The target was acetyl-CoA synthetase from an Acidobacteriota bacterium.

Target sequence: MSGREVFLKYYHLAREENRGFLLEHEAAEVCLSYQLPLPKADLAANQEEAISIAEKLGYPVVMKVVSPQVLHKSDVGGVRVGIQTREQLVEAYDAIVESVKQHSPEAQIRGQVIAKMAGEGVETIVGLKRDEVFGPVVMFGIGGIFVEVYQDVTFRLCPVGEKEVEDMLREVKGYKLLDGFRGKPKADMDALKKVILAVCALGTENPEVGSVDLNPVLVNGEGALALDTRIVLQ

Starting nanobody (VHH), numbered sequentially along the chain: QVQLQESGGGLVQPGGSLRLSCAASGSIIIHYNLGWYRQAPGKQRELVAAINVIGITKYADSVKGRFTISRDNAKNTVYLQMNSLKPEDTAVYYCTADDMLGRDRYWGQGTQVTVSS

The two are predicted to dock like this:
């Protein structure tokens, strides 16, 4: 199926549920259809499946709740990172269910996504926001304090070419962090460029997308991984 | 919270010029798409001009060639230069800012422009 066809499948499902965003596993399938690099992950319908998935992927793993009423999982205690043992996974599963029920008693829990924990790298942010006048605008920044405090971000109007994206990456003041800072290998800039191009394609091809938020996109010498994906409809 | 304050409106004769200013406070506007909208009595609010985070501009057909939007990020201000004004330009003009890093859109309280003989 094309990326547009995959998106439309989940767009219609979200509309039937009066939901303004795609669920974690739905957004992941859309992103994968645009060749965005994601960690290995699977949806567990229950705790036994979560254990099986985690052991197949290998610890450490990340667990994220899936609910049609929950967009911002961290706000309701719906994310656990760094699960290293079966015992920790069982505890995390139960803790997430309890926390979500306390914060959002009406929320339906459809399961939990289990994802392989990523290695090390520079955390970046790639986003897209549709402007009602100008259409889709892609954003790039270095994660953490550079974006949150210094607002060190750059923008381009989609669609973009490879040259435009190369310029976009060099415009951030934190660029040196990608270029072999403090003896670290240089980040795979080609992989990062492909992420930005794919996000623009996703936004350009799908006018029903209001925003895309890939935060973080982890970049190292071996490639890039979008560790969190959020797709908000309009 | 971003607050927008328009100024520079007033009464002007047909063919005249005005420069509207919109000063922003509470946040830096560099991450905002900025615009001017207007609303005449009994009419729908309409876009007049917009300038995005990259500096690309768009204009309503009715004002193209006569109006110029610009932004001064250092002064946290957006401008609308209005030349060759016509009676049909009479409206309340609103400044807008749409946060490209967030979800919020902000509006000023408006400034009256009246073009009359």
């Amino acid at each position: 199926m094309s990326g547009r066809e995959v998106f439309l499948k989940y767009y219609h499902l979200a509309r039937e549920e009066n939901r303004g965003f795609l669920l974690e596993h739905e957004a992941a399938e859309v992103c994968l259809s645009y060749q965005l690099p994601l960690p290995k992950a699977d949806l567990a319908a229950n705790q036994e499946e979560a254990i099986s998935i985690a052991e197949k992927l290998g610890y450490p793993v990340v667990m994220k709740v899936v609910s049609p009423q929950v967009l911002h999982k961290s706000d309701v205690g719906g994310v656990r990172v760094g699960i290293q043992t079966r015992e920790q996974l069982v505890e995390a599963y139960d803790a997430i269910v309890e926390s979500v029920k306390q914060h959002s008693p009406e929320a339906q829990i459809r399961g939990q996504v289990i994802a392989k924990m990523a290695g090390e790298g520079v955390e970046t942010i790639v986003g897209l926001k549709r402007d009602e006048v100008f259409g889709p605008v892609v954003m790039f920044g270095i994660g953490g304090i550079f974006v949150e405090v210094y607002q060190d971000v750059t923008f381009r109007l989609c669609p973009v070419g490879e040259k435009e994206v190369e310029d976009m990456l060099r415009e951030v003041k934190g660029y040196k962090l990608l270029d072999g800072f403090r003896g670290k290998p240089k980040a795979d800039m080609d992989a990062l460029k492909k992420v930005i191009l794919a996000v623009c394609a996703l936004g350009t091809e799908n006018p029903e997308v209001g925003s895309v938020d890939l935060n973080p996109v982890l970049v190292n010498g071996e490639g890039a991984l979008a560790l969190d994906t959020r797709i908000v409809l309009q | 919270q971003v607050q927008l304050q328009e100024s520079g409106g007033g009464l002007v004769q047909p063919g005249g010029s005005l420069r509207l200013s919109c000063a922003a406070s509470g946040s830096i506007i560099i991450h905002y798409n900025l615009g001017w909208y207007r609303q005449a009595p009994g009419k729908q609010r309409e876009l007049v001009a917009a300038i995005n985070v990259i500096g690309i501009t768009k204009y309503a057909d009715s004002v193209k060639g006569r109006f110029t939007i610009s932004r001064d990020n250092a002064k946290n201000t957006v401008y609308l230069q209005m030349n060759s004004l016509k009676p049909e330009d009479t409206a309340v003009y609103y400044c807008t800012a749409d946060d490209m890093l967030g979800r919020d859109r902000y509006w000023g309280q408006g400034t009256q422009v009246t073009v009359s003989s």

All structures and binding outcomes described here were predicted by computation rather than measured.

## Round 1: R103P and R105Y

For the R103P/R105Y variant, the predicted strength of binding grew substantially. In the binder's CDR3, R103 had hydrogen-bonded to target H72 but lay near the positively charged target R230. Proline lost both interactions and only grazed target K129. Binder R105 had formed a salt bridge with target E132, whereas tyrosine found no lasting partner. Relief of charge repulsion may have outweighed the lost bonds, although neither mutation was tested alone. This variant became the template.

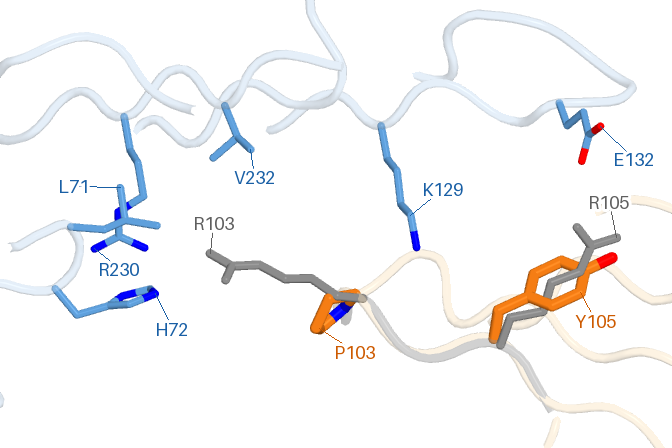
R103P and R105Y near target H72, K129, E132 and R230, with old side chains in gray, new ones in orange and target residues in blue. Dashes in these pictures mark polar contacts in a single prediction; a bond that most other predictions lack is treated as absent in the text.

## Round 2: N52M, V53Y and P103E

According to the prediction, N52M, V53Y and P103E made the binder much worse at holding the target. In CDR2, methionine kept the contact of N52 with target F134 and also reached V137 and L157, while tyrosine replaced valine against target F155. Binder E103, like proline, only skimmed target K129. Neighboring binder I54 lost its contact with F155, suggesting that the larger side chains crowded CDR2. The template was retained.

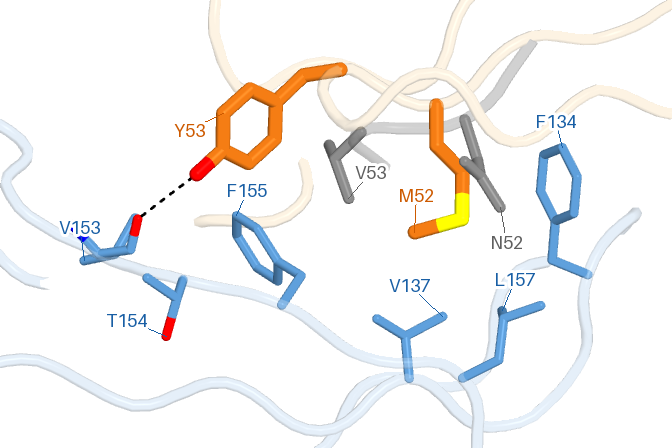
N52M and V53Y with target F134, V137, F155 and L157.

## Round 3: N52R, I54M and K58F

With N52R, I54M and K58F present in CDR2, the binder's modelled hold on the target loosened sharply. R52 added a salt bridge to target D131, and residue 54 shifted from target F155 and R156 to V137 and L157. F58 still lay against target V133 and F134 but could not supply lysine's hydrogen bond to the V133 backbone.

Binder Y37 and I56 gained contacts, while binder L47 and A50 parted from V133 and F134, respectively. A disturbed fit around this hydrophobic target loop may have cost more than the salt bridge returned. The mutations were discarded.

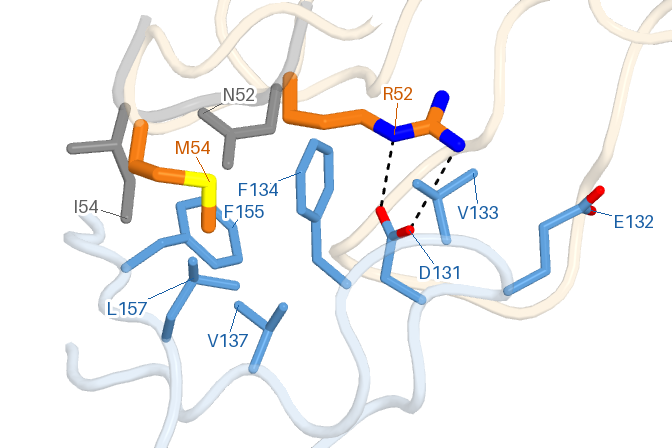
I54M and N52R with target D131, F134, V137, F155 and L157.

## Round 4: N33V and G102S

The complex with the binder bearing N33V and G102S was predicted to be tighter than that with the template. In CDR1, valine gave up asparagine's hydrogen bond to target D131 but stayed against that residue and also met target F134, whose aromatic ring suits a nonpolar neighbor. In CDR3, serine preserved glycine's backbone hydrogen bond to target K129.

Elsewhere, binder Y37 gained a hydrogen bond to target E132 and binder M100 reached D131, while binder I54 left target R156. The benefit could not be assigned to either mutation, and both entered the template.

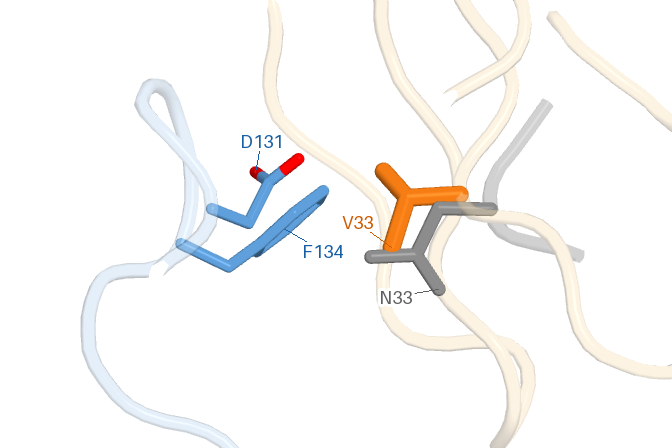
N33V with target D131 and F134.

## Round 5: V53P and P103N

Computed binding after V53P and P103N was about the same. Proline rested against target F155 as valine had, and binder residue 103 remained at the fringe of target K129. Binder I54 picked up target R156 and L157, while binder Y37 lost its bond to target E132. Both substitutions appeared to be tolerated, although opposing effects could have cancelled. The template was unchanged.

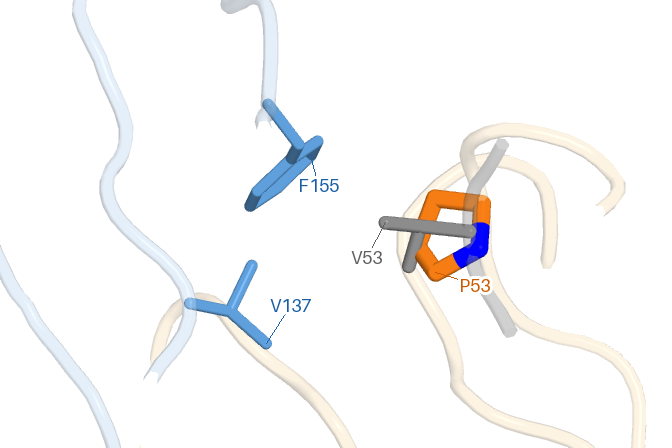
V53P with target V137 and F155.

## Round 6: I56F and M100Y

The binder bearing I56F and M100Y fell far short of the template in the prediction. In CDR2, I56 had contacted target L157, and in CDR3, M100 had nestled among target K129, D131, V137 and F155. A rigid ring might fit that site less readily than flexible methionine, but the variant could not be placed reliably on the target, so no new contacts were available to explain the result. Neither mutation was kept.

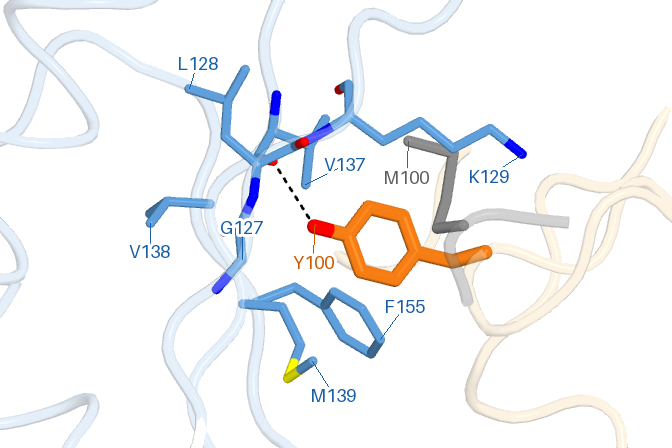
M100Y with target K129, V137, M139 and F155.

## Round 7: I54P and D104L

For the I54P/D104L variant, expected binding strength dropped steeply. Binder I54 had leaned on target F155, whereas proline made no persistent contact. In CDR3, residue 104 only brushed target K129 before and after. Binder L101 also lost target M139 and gained Q151, and the bond from binder Y37 to target E132 disappeared. Reduced coverage of the target's hydrophobic strands was a plausible cause. The template stood.

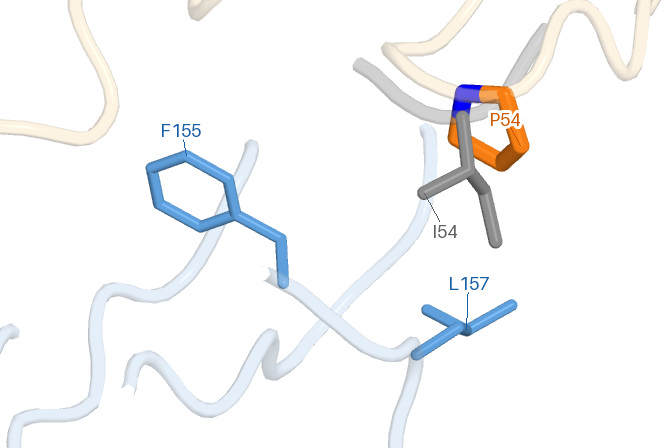
I54P with target F155 and L157.

## Round 8: V33R and N52I

In the model, V33R and N52I left the binder far less able to hold the target. R33 kept valine's contacts and added salt bridges to target D131 and E132, while I52 remained against target F134. However, binder H31 lost its hydrogen bond to the backbone of target Q151 and its contact with target V153, and binder I54 lost target F155. Fitting bulkier residues at the acidic loop may have compromised the rest of the interface. The mutations were dropped.

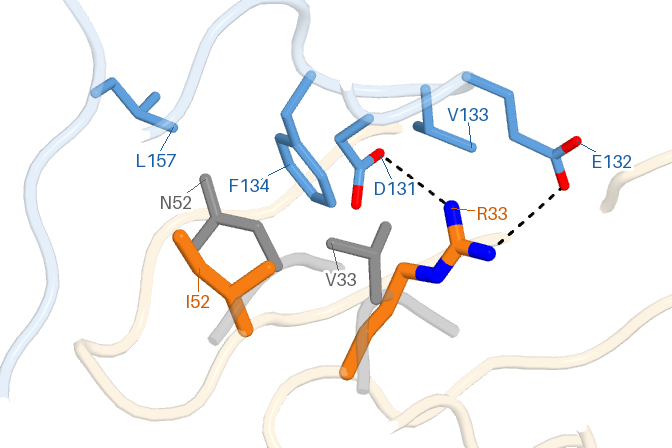
V33R and N52I with target D131, E132 and F134.

## Round 9: H31I, A50Q and N52Y

Predicted binding after H31I, A50Q and N52Y was much weaker. In CDR1, H31 had hydrogen-bonded to target Q151 and touched V153 and F155. Isoleucine, whose side chain cannot form such bonds, scarcely reached Q151. In CDR2, Q50 lost alanine's contacts with target V133 and F134, and Y52 left F134 to hydrogen-bond with target D131. The binder adopted a different pose, so these changes could reflect overall movement as much as local chemistry. The template was retained.

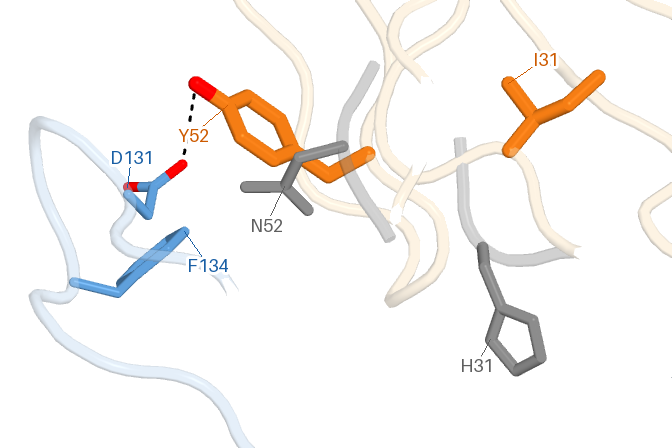
H31I and N52Y with target D131 and F134, the old binder superimposed on the new pose.

## Round 10: I56F and S102W

Once I56F and S102W were introduced, the binder's computed grip slackened greatly. F56 still touched target L157, and W102 kept the backbone hydrogen bond to target K129. Adjacent binder L101, however, lost target M139 and F155, suggesting that added bulk displaced it. I56F had also been part of the large decline in round 6, but was not isolated in either case. Neither mutation was carried forward.

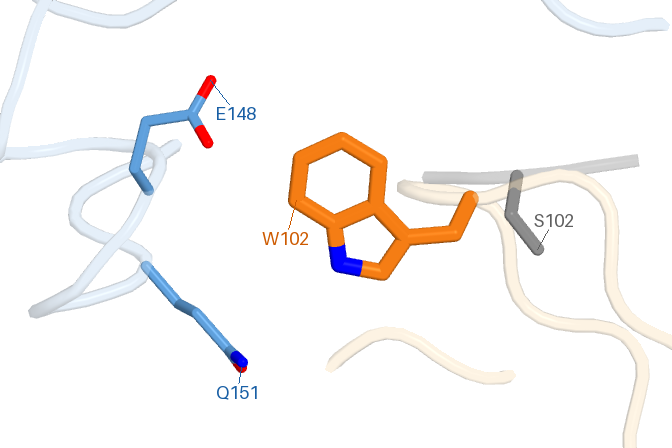
S102W with target E148 and Q151.

## Round 11: I28T, N52A and V53P

The complex containing I28T, N52A and V53P was predicted to be tighter than the template complex. The contacts did not explain this: binder residue 28 in CDR1 still grazed target Q151, residue 52 still met target F134, and residue 53 still met target F155. Alanine may have offered F134 a compact nonpolar surface, and proline may have stiffened CDR2, although V53P had brought no net gain alongside P103N. All three mutations joined the template.

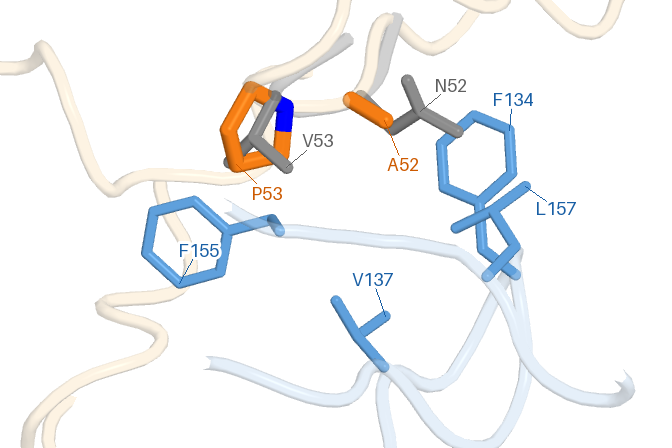
N52A and V53P with target F134, V137, F155 and L157.

## Round 12: D98R and L101F

The binder bearing D98R and L101F in CDR3 underperformed the template in predicted binding. The charge reversal exchanged a salt bridge to target K129 for bridges to target D131 and E132. F101 kept target M139 but traded F155 for V153. Binder Y105 gained a hydrogen bond to E132, while binder M100 lost D131. The new polar contacts apparently did not make up for those surrendered, and the template was kept.

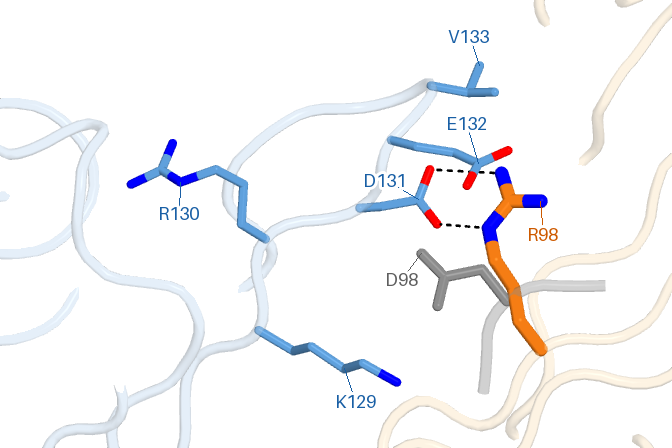
D98R with target K129, D131 and E132.

## Round 13: P53L, K58I and L101W

For the P53L/K58I/L101W variant, modelled binding strength fell markedly. Binder L53 remained against target F155, and binder I58 against target V133 and F134. W101 kept target M139 and extended to I125, V147 and V153, but lost F155, as phenylalanine had. Leucine may therefore fit this hydrophobic patch better than an aromatic ring, though the CDR2 mutations could also have contributed. None was adopted.

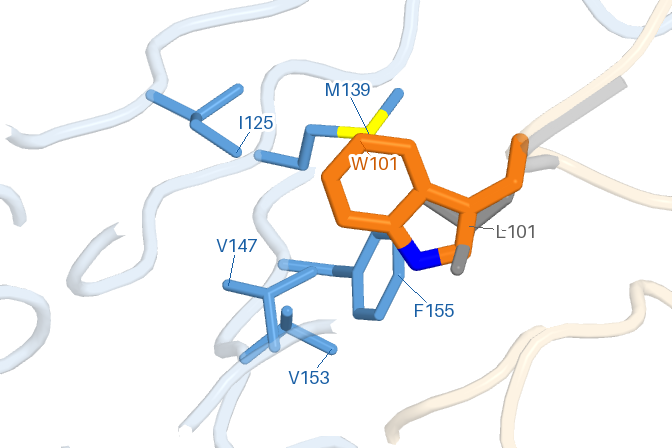
L101W with target I125, M139, V147, V153 and F155.

## Round 14: V33N, P53I and I56V

According to the prediction, V33N, P53I and I56V made the binder about as good at holding the target as before. N33 restored the hydrogen bond to target D131 while keeping contact with F134. I53 and V56 maintained the contacts with target F155 and L157, respectively. Binder H31 gained a hydrogen bond to target Q151, and binder I54 reached L157, without a clear net benefit. The template was unchanged.

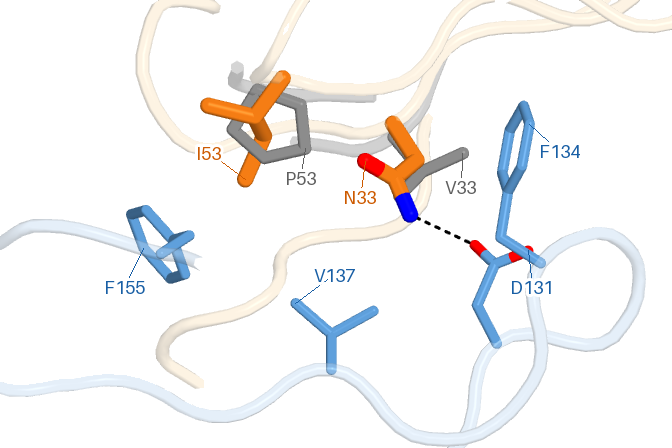
V33N and P53I with target D131, F134, V137 and F155.

## Final design and target preferences

The best design came from round 11. It carried I28T, N33V, N52A, V53P, G102S, R103P and R105Y, had a confidently modelled interface, and was predicted to bind far better than the starting nanobody.

Final sequence: QVQLQESGGGLVQPGGSLRLSCAASGSTIIHYVLGWYRQAPGKQRELVAAIAPIGITKYADSVKGRFTISRDNAKNTVYLQMNSLKPEDTAVYYCTADDMLSPDYYWGQGTQVTVSS

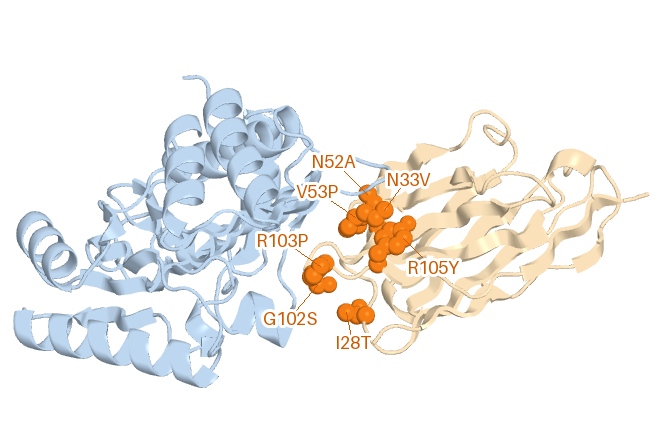
The whole final complex, with the target in pale blue, the binder in pale orange and side chains that differ from the start as orange spheres.

Because mutations were always combined, preferences at single positions remained inferences. Around target V133 and F134, the predictions favored compact binder residues, namely A50, A52 and V33 (with asparagine also tolerated at 33), flanked by L47 and K58. Over the target strands bearing V137, M139, F155 and L157, they favored nonaromatic hydrophobic side chains: proline, valine or isoleucine at binder position 53, isoleucine or valine at 56, and I54, M100 and L101, with H31 alongside. Target K129 was held by a salt bridge from binder D98 and by the backbone of residues 99, 102 and 104. Uncharged residues at binder positions 103 and 105 were favored over the original arginine pair.

The predictions disfavored variants with larger residues at binder position 52, proline or methionine at 54, or aromatic rings at 53, 56, 58 or 100 to 102. Every variant in which a new arginine bridged to target D131 or E132 also fared worse. Overall, they favored preserving the close hydrophobic fit over adding bulk or salt bridges.